Engineer: The binder covers a patch of loops and a short helical stretch on an AMP-binding enzyme C-terminal domain-containing protein from Endopterygota.

The target sequence, possibly a single domain, is: MAASTRAVSPTELENLILEIEGIIDAAVVGVPDDLAGEVPRAYVVTKPGQNLNEEDIQKFVSSKVTHYKKLAGGVKFINSIPRNPSGKILRNELKIQHS

The starting 78-residue minibinder is: SREEILDAQGAIASTTKVINAAIRKLKEVRRNAPYMGRREVRRKRRYYSRRLLEHLRYFPADTKRHRRLLREAAREAQ

Predicted complex (target, then binder):
């Protein structure tokens, strides 16, 4: 078969998550999975007092993407997403630290 | 559009990869079961069977090859 398989775009998922009311910031990274090799995980920052949980985010994303683009690595709620001065997400720092 | 076609192909390939990997893991657990504790065998079978079933519902059954894979998957998932 000559057709190519497309990789999951962290930016696509980040943009979708940012559409959710109450999300201030979002970052998506790949995490290991023994069946799929790698699956996406989201790190999210919510507005103070916001009552969002992982299920809310998972349902929204699942309604918008093909199933293999779902957040199979889960959702982690953190205080801030590490970025350089230009605003680019430091994804390796997220993979190293978890909160 | 071309992007939508590539996404559909990616979905089939990703689903097939996970289904095949889960089948391999379930066969491995069955083969190794005499050398494992009962709790470990049950835990691994439950985990891989769950992962397998989660992907089966997204798997198209529109070719003989796809239907064969679905039947094999059903045999391995309790």
């Amino acid at each position: 078969m000559a057709a190519s398989t497309r990789a999951v775009s962290p930016t696509e998922l980040e943009n979708l998550i940012l559409e959710i009311e109450g999300i201030i910031d979002a970052a998506v990274v790949g995490v290991p999975d023994d069946l799929a090799g790698e699956v996406p995980r989201a790190y999210v920052v919510t507005k103070p007092g916001q009552n969002l949980n992982e299920e809310d985010i998972q349902k929204f994303v699942s309604s918008k993407v093909t199933h293999y683009k779902k957040l199979a690595g889960g959702v982690k709620f953190i205080n801030s997403i590490p970025r350089n001065p230009s605003g680019k997400i430091l994804r390796n720092e997220l993979k190293i630290q978890h909160s | 559009s071309r992007e939508e076609i590539l996404d559909a192909q990616g979905a089939i390939a990703s689903t097939t990869k996970v289904i095949n990997a889960a089948i391999r893991k379930l066969k491995e657990v069955r083969r190794n079961a005499p050398y494992m504790g009962r709790r470990e065998v049950r835990r691994k079978r439950r985990y891989y069977s769950r992962r397998l079933l989660e992907h089966l519902r997204y798997f198209p059954a529109d070719t003989k090859r796809h239907r064969r894979l679905l039947r094999e998957a059903a045999r391995e998932a309790q």

How do they meet?

Analyst: The binder's first helix lies against target Leu35, Ala36, His67 and Tyr68, with salt bridges to Arg6 and Lys69. Its second helix reaches target Asp33, Asp34, Leu35, His67 and Lys70. Every structure and outcome here is computed, not measured in an assay.

Engineer: Taking that binder as the baseline, what do the mutations Q9R+R51E do?

Analyst: Gln9, in the first helix, grazes target Ala3. Arg51, in the second, forms a salt bridge with target Asp33 and rests against Leu35. The result is a large predicted loss, with no reliable placement of the binder. Glutamate facing an aspartate probably brings repulsion, though neither mutation is isolated.

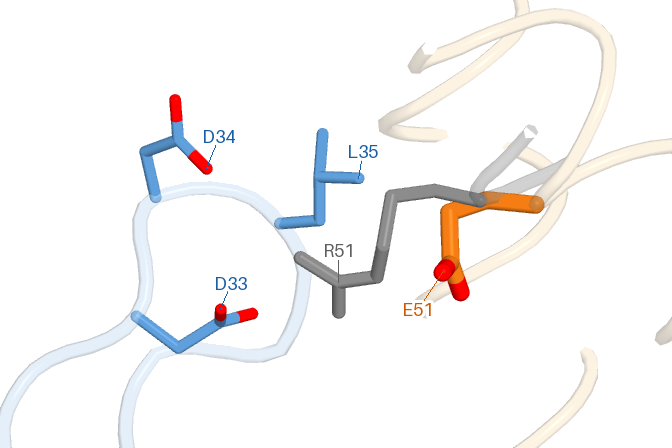
R51E is overlaid on the earlier design's pose, with the old side chain gray, the new one orange, and target Asp33, Asp34 and Leu35 blue. Dashes in these pictures mark polar contacts in a single prediction; only those that persist from model to model count as bonds in the text.

Engineer: What about G10V+S14F, in the first helix?

Analyst: Gly10 hardly reaches target Tyr68, while Ser14 sits against it. Computed binding goes up sharply, and this candidate becomes the baseline. Val10 meets target Arg6 and Tyr68, and Phe14 spans target Ala3, Ala36, His67 and Tyr68. Larger nonpolar side chains plausibly bury more surface around the tyrosine, outweighing the lost salt bridge between binder Asp7 and target Lys69.

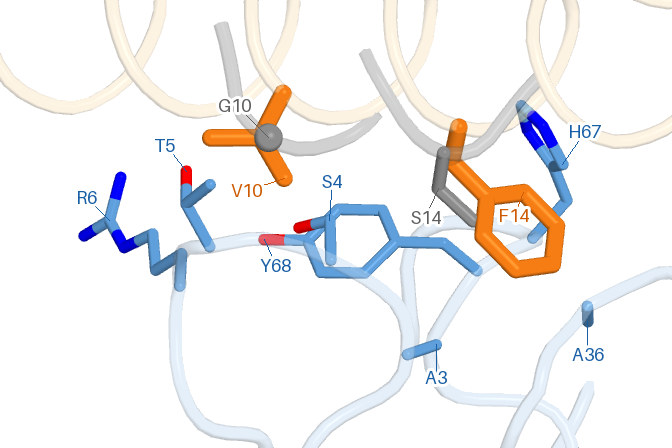
G10V+S14F is shown with target Ala3, Arg6, Ala36, His67 and Tyr68.

Engineer: And F14S+V18F?

Analyst: Phe14 makes those broad contacts, and Val18, a turn along, nestles against target Leu35 and Ala36. The pair is predicted to be strongly deleterious, leaving no trustworthy pose. It may open a gap at one position while crowding the other.

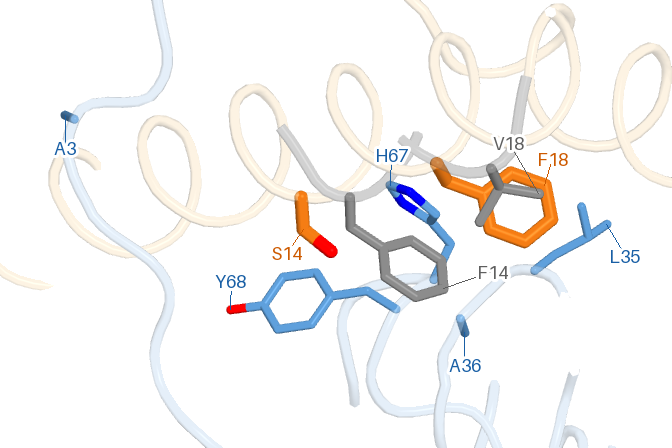
F14S+V18F appears beside target Ala3, Leu35, Ala36, His67 and Tyr68.

Engineer: How does F14I+K17R fare?

Analyst: Near Phe14, the binder's Lys17 hydrogen-bonds to the backbone of target Ala36. The modelled interaction gets weaker. Arg17 keeps that bond, but Ile14 reaches only target Tyr68. Despite new contacts elsewhere, a branched aliphatic side chain seems a poor substitute for a broad ring.

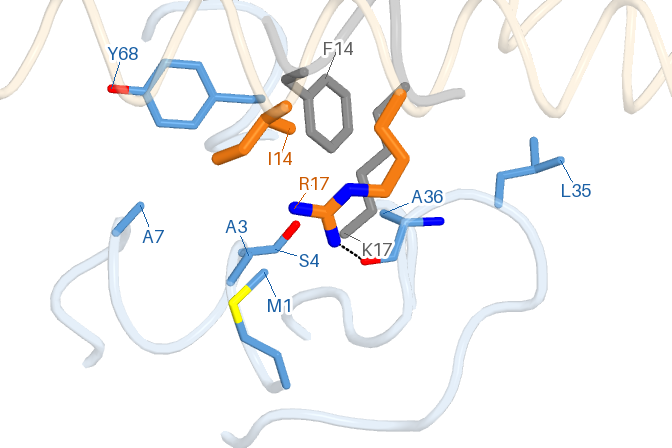
F14I+K17R is drawn with target residues including Leu35, Ala36 and Tyr68.

Engineer: What happens with D7E+Y47M?

Analyst: In the baseline, Asp7 of the first helix touches and hydrogen-bonds to target Thr66 and Tyr68, while Tyr47 of the second skims target Asp34. There is a predicted gain, and both mutations carry forward. Glu7 bonds to target Thr66, leans on Tyr68 and forms a salt bridge with Lys69; Met47 has no consistent partner. Binder Lys25 also gains contact with target Leu35, and binder Asp62 a hydrogen bond to target His67. Glutamate's reach may help, but so may these indirect adjustments or the change at 47.

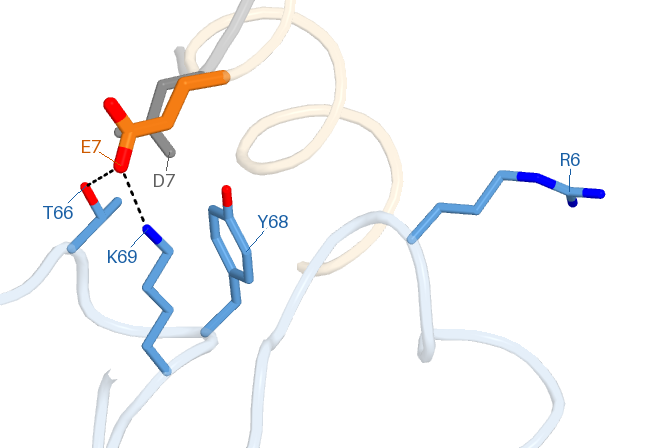
D7E is shown among target Arg6, Thr66, Tyr68 and Lys69.

Engineer: What about Q9L+E54K, one in each helix?

Analyst: Neither Gln9 nor Glu54 holds a steady contact with the target. Computed binding goes down. The replacements make no steady contact either, and binder Asp62 loses its bond to target His67. Contacts at the mutated positions don't explain this result.

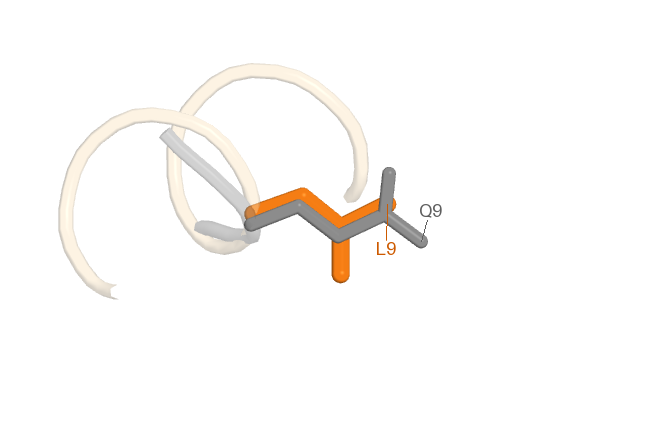
Q9L is shown with no target residue near enough to draw.

Engineer: And the candidate E7D+V10G?

Analyst: Glu7 engages target Thr66, Tyr68 and Lys69, and Val10 rests on the same tyrosine. The predicted loss is large. Asp7 touches target Thr66 and bonds to Tyr68 without the salt bridge, while Gly10 scarcely reaches the surface. Glycine removes nonpolar packing and tends to loosen helices, a plausible cause, although the pair doesn't separate the two effects.

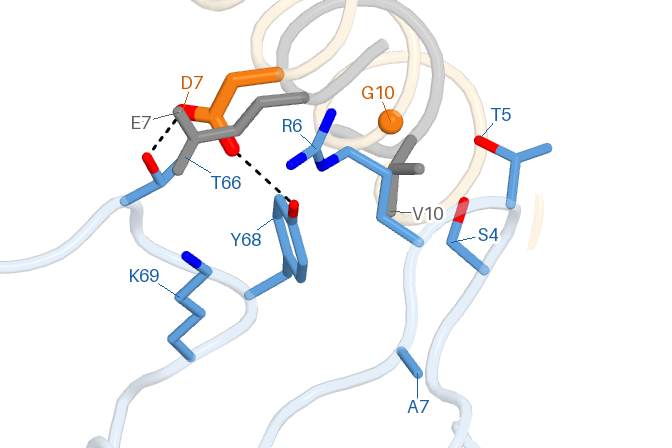
E7D+V10G appears with target Ser4, Thr5, Thr66, Tyr68 and Lys69.

Engineer: What does A11D+F14N do?

Analyst: Ala11, in the first helix, lies against target Tyr68, and Phe14 covers target Ala36, His67 and Tyr68. The modelled interaction gets much weaker. Asp11 adds hydrogen bonds to target Thr66 and the Tyr68 backbone, but Asn14 retains only the tyrosine contact. The new bonds probably cannot repay losing the ring and drawing a charge out of water.

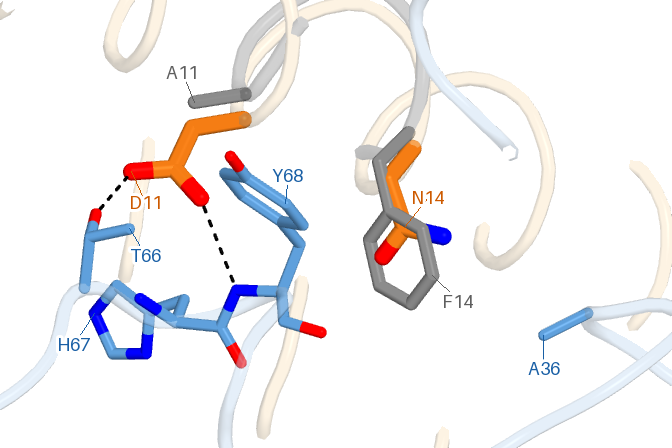
A11D+F14N is drawn beside target Ala36, Thr66, His67 and Tyr68.

Engineer: Further along that helix, what about A21V+K25L?

Analyst: Ala21 and Lys25 both touch target Leu35. Computed binding goes down steeply, and the binder's placement becomes uncertain. Branched side chains may fit poorly around that leucine despite being hydrophobic, but there are no dependable contacts to confirm it.

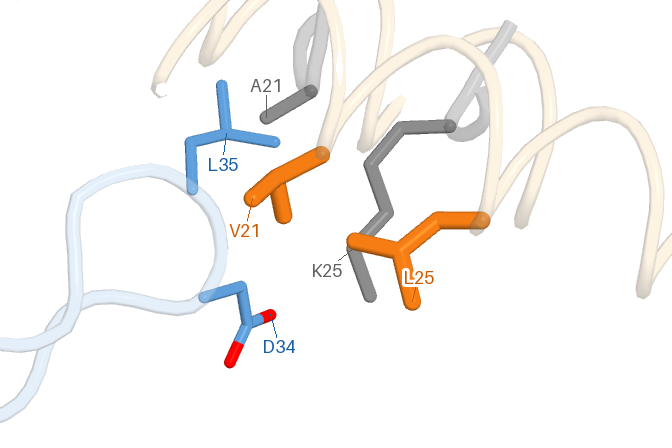
A21V+K25L is shown with target Asp34 and Leu35.

Engineer: How about E7P+Y58M?

Analyst: Glu7 has its polar links to target Thr66 and Lys69. Tyr58, in the second helix, lies against target His67 and hydrogen-bonds to Lys70. This is predicted to be highly deleterious. Pro7 merely brushes target Tyr68, and Met58 keeps the histidine contact without the hydrogen bond. Lost polar links likely matter, and proline may also distort the helix.

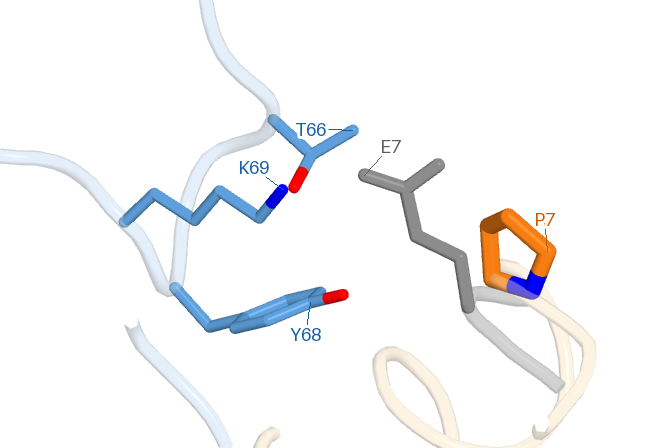
E7P appears next to target Thr66, Tyr68 and Lys69.

Engineer: What comes of V10W+A21V?

Analyst: Val10 contacts target Tyr68, and Ala21 contacts target Leu35. The candidate shows a predicted loss. Both replacements keep those partners, but binder Glu7 stops resting on the tyrosine and binder Lys25 leaves the leucine. The extra bulk may push neighbouring side chains away.

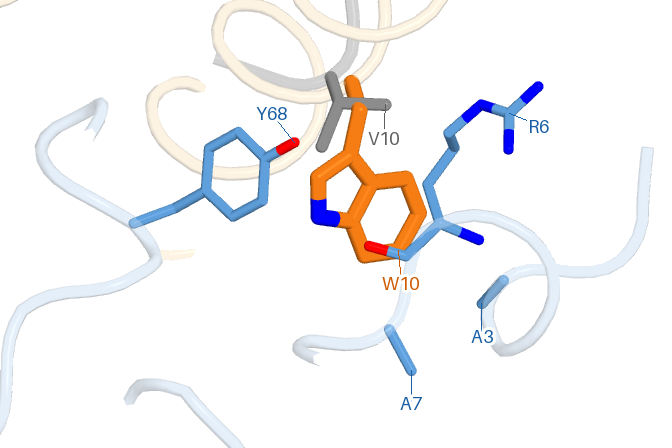
V10W is drawn with target Ala3, Arg6, Ala7 and Tyr68.

Engineer: And K17M+R51E?

Analyst: Lys17 touches target Ala36 and bonds to its backbone, while Arg51 pairs with target Asp33. The modelled interaction gets far weaker, and no dependable pose emerges. Methionine's side chain cannot donate that hydrogen bond. Both candidates containing R51E fare very badly, which suggests the acidic loop disfavors another acid, though each carries a second mutation.

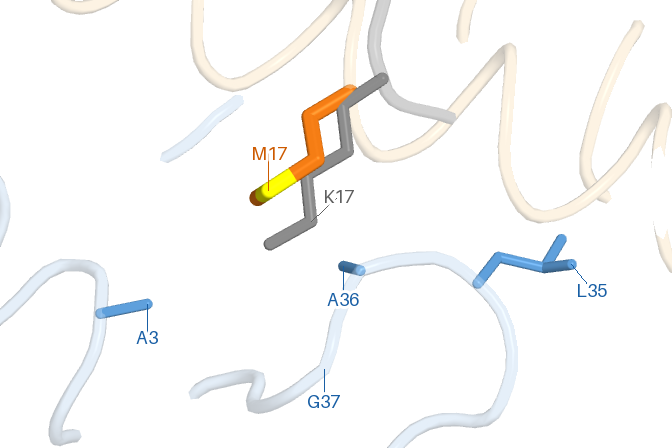
K17M is overlaid on the earlier design's pose near target Ala3, Leu35, Ala36 and Gly37.

Engineer: What about E7D+F14Y?

Analyst: Glu7 reaches target Thr66, Tyr68 and Lys69, and Phe14 lies across target Ala36, His67 and Tyr68. The pair is predicted to be beneficial and becomes the baseline. Asp7 gives up the salt bridge but touches and hydrogen-bonds to both target Thr66 and Tyr68. Tyr14 preserves the ring's contacts, with no hydrogen bond evident for its hydroxyl. The salt bridge therefore looks dispensable, although which mutation supplies the gain is unclear.

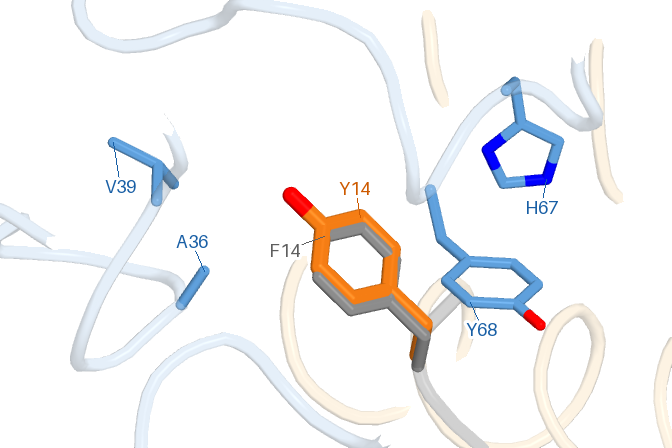
F14Y is shown among target Ala36, Val39, His67 and Tyr68.

Engineer: How does V18I+A22L compare?

Analyst: Val18 fits against target Leu35 and Ala36, and Ala22, a turn further along the first helix, meets the same leucine. A large predicted loss follows, without a reliable bound arrangement. Both mutations stay nonpolar but add volume, so space here is probably tight.

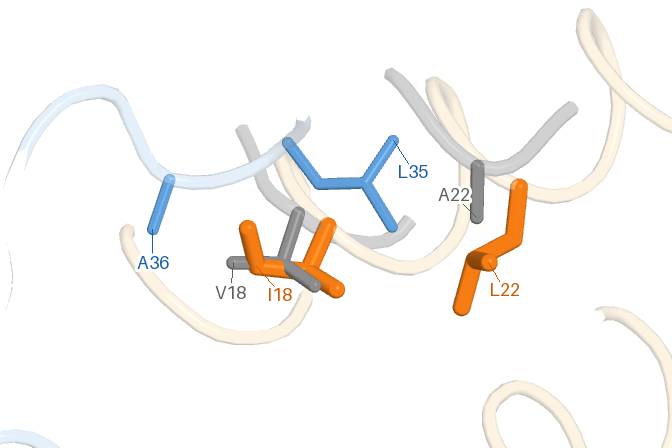
V18I+A22L appears beside target Leu35 and Ala36.

Engineer: And V18N+R65Y?

Analyst: Val18 has those nonpolar contacts, whereas Arg65, in the second helix, only grazes target Thr66. Computed binding goes down a long way, and the binder cannot be placed with confidence. A polar amide facing target Leu35 is the likelier problem, though an effect of Tyr65 in the binder cannot be excluded.

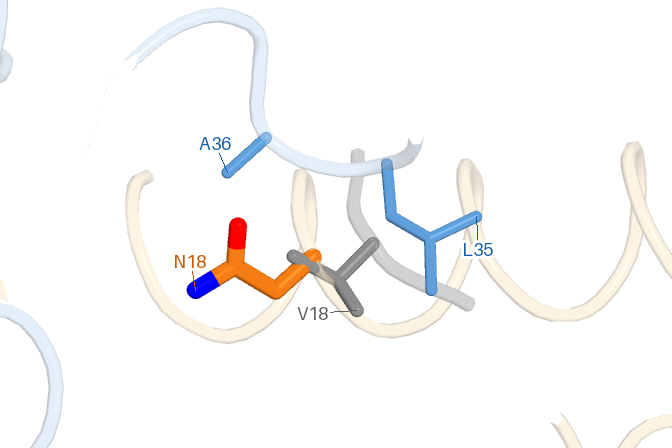
V18N is overlaid on the earlier design's pose beside target Leu35 and Ala36.

Engineer: What does D7L+A21G do?

Analyst: Asp7 hydrogen-bonds to target Thr66 and Tyr68, and Ala21 touches target Leu35. These mutations are predicted to be severely deleterious. Leu7 hardly meets the tyrosine, Gly21 hardly meets the leucine, and binder Ala22 and Lys25 lose that leucine too. The helix appears to loosen at both ends of its contact surface.

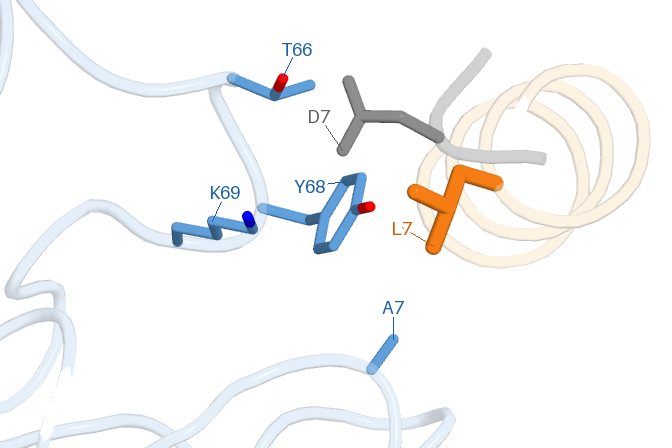
D7L is drawn with target Ala7, Thr66, Tyr68 and Lys69.

Engineer: What about D7T+K17Y?

Analyst: Asp7 makes the same hydrogen bonds, and Lys17 bonds to the backbone of target Ala36. The modelled interaction gets weaker. Thr7 still touches target Thr66 and Tyr68, and Tyr17 still touches target Ala36, but their hydrogen bonds are gone. Packing alone seems insufficient to replace them.

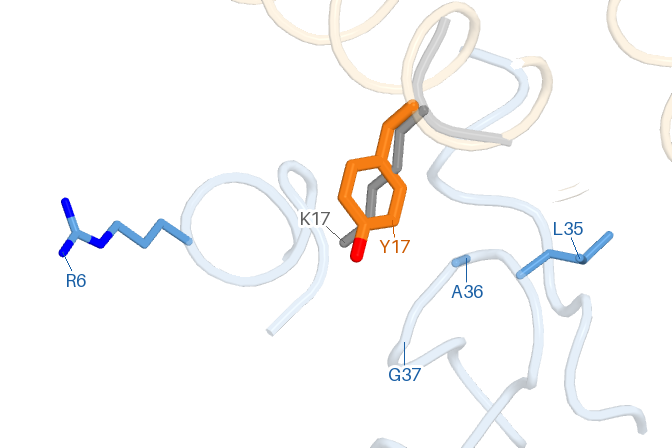
K17Y is shown near target Arg6, Leu35, Ala36 and Gly37.

Engineer: And Y14Q+A22G?

Analyst: Tyr14 spans target Ala36, His67 and Tyr68, while Ala22 sits against target Leu35. This brings a large predicted loss. Gln14 contacts only target Tyr68, Gly22 scarcely reaches the leucine, and binder Asp62 loses its bond to target His67. Both mutations probably uncover surface that the baseline buries.

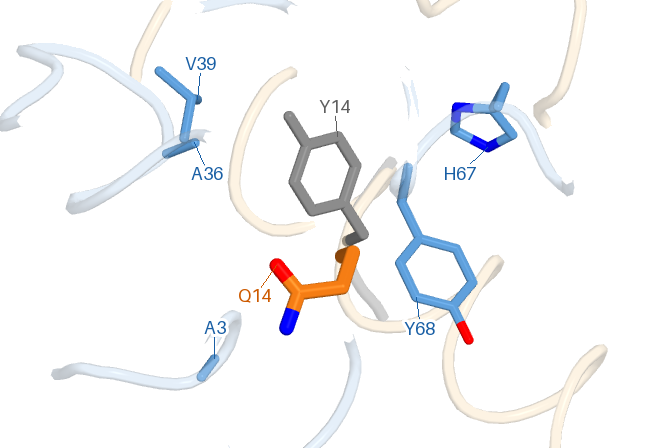
Y14Q appears with target Ala3, Ala36, Val39, His67 and Tyr68.

Engineer: Which design comes out best overall?

Analyst: The baseline reached with E7D+F14Y, a large predicted gain over the start. Because position 7 returns to aspartate, its net mutations are G10V+S14Y+Y47M. Its interface is modelled with confidence, though whether it really binds is unknown.

Its sequence is: SREEILDAQVAIAYTTKVINAAIRKLKEVRRNAPYMGRREVRRKRRMYSRRLLEHLRYFPADTKRHRRLLREAAREAQ

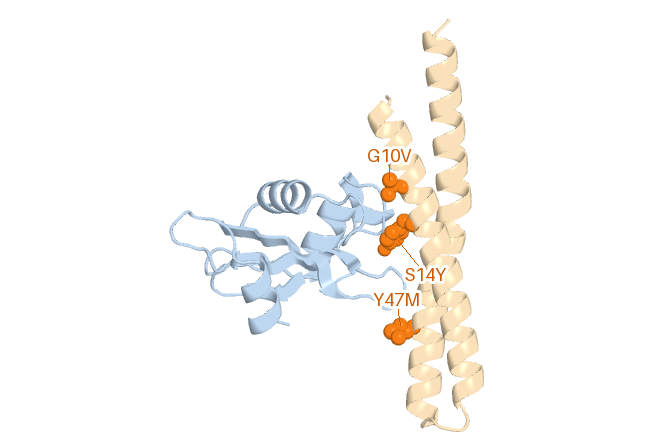
The whole final complex shows the target in pale blue, the binder in pale orange, and side chains that differ from the start as orange spheres.

Engineer: So what does this target want from a binder?

Analyst: Since the mutations come in pairs, preferences at single positions are inferences. Around target Tyr68, the predictions favor a modest nonpolar side chain such as valine at binder position 10, alanine at 11, and an aromatic ring at 14 that also reaches target Ala36 and His67. Around target Leu35, they favor the compact binder set of Val18, Ala21 and Ala22, with Lys25 alongside.

Polar contacts frame that packing. The predictions favor an acid at binder position 7 near target Thr66 and Tyr68, a donor such as lysine at 17 for the target Ala36 backbone, arginine at 51 opposite target Asp33, and tyrosine at 58 for target His67 and Lys70. Binder Thr15 and Asp62 also bond to target His67, and binder Tyr48 to target Asp34, although no candidate varies them.

In the binder, the predictions argue against losing the ring at 14, putting glycine at packing positions or proline at 7, and trading hydrogen bonds for packing alone. They also disfavor extra bulk or a polar amide against target Leu35, and a negative charge facing target Asp33.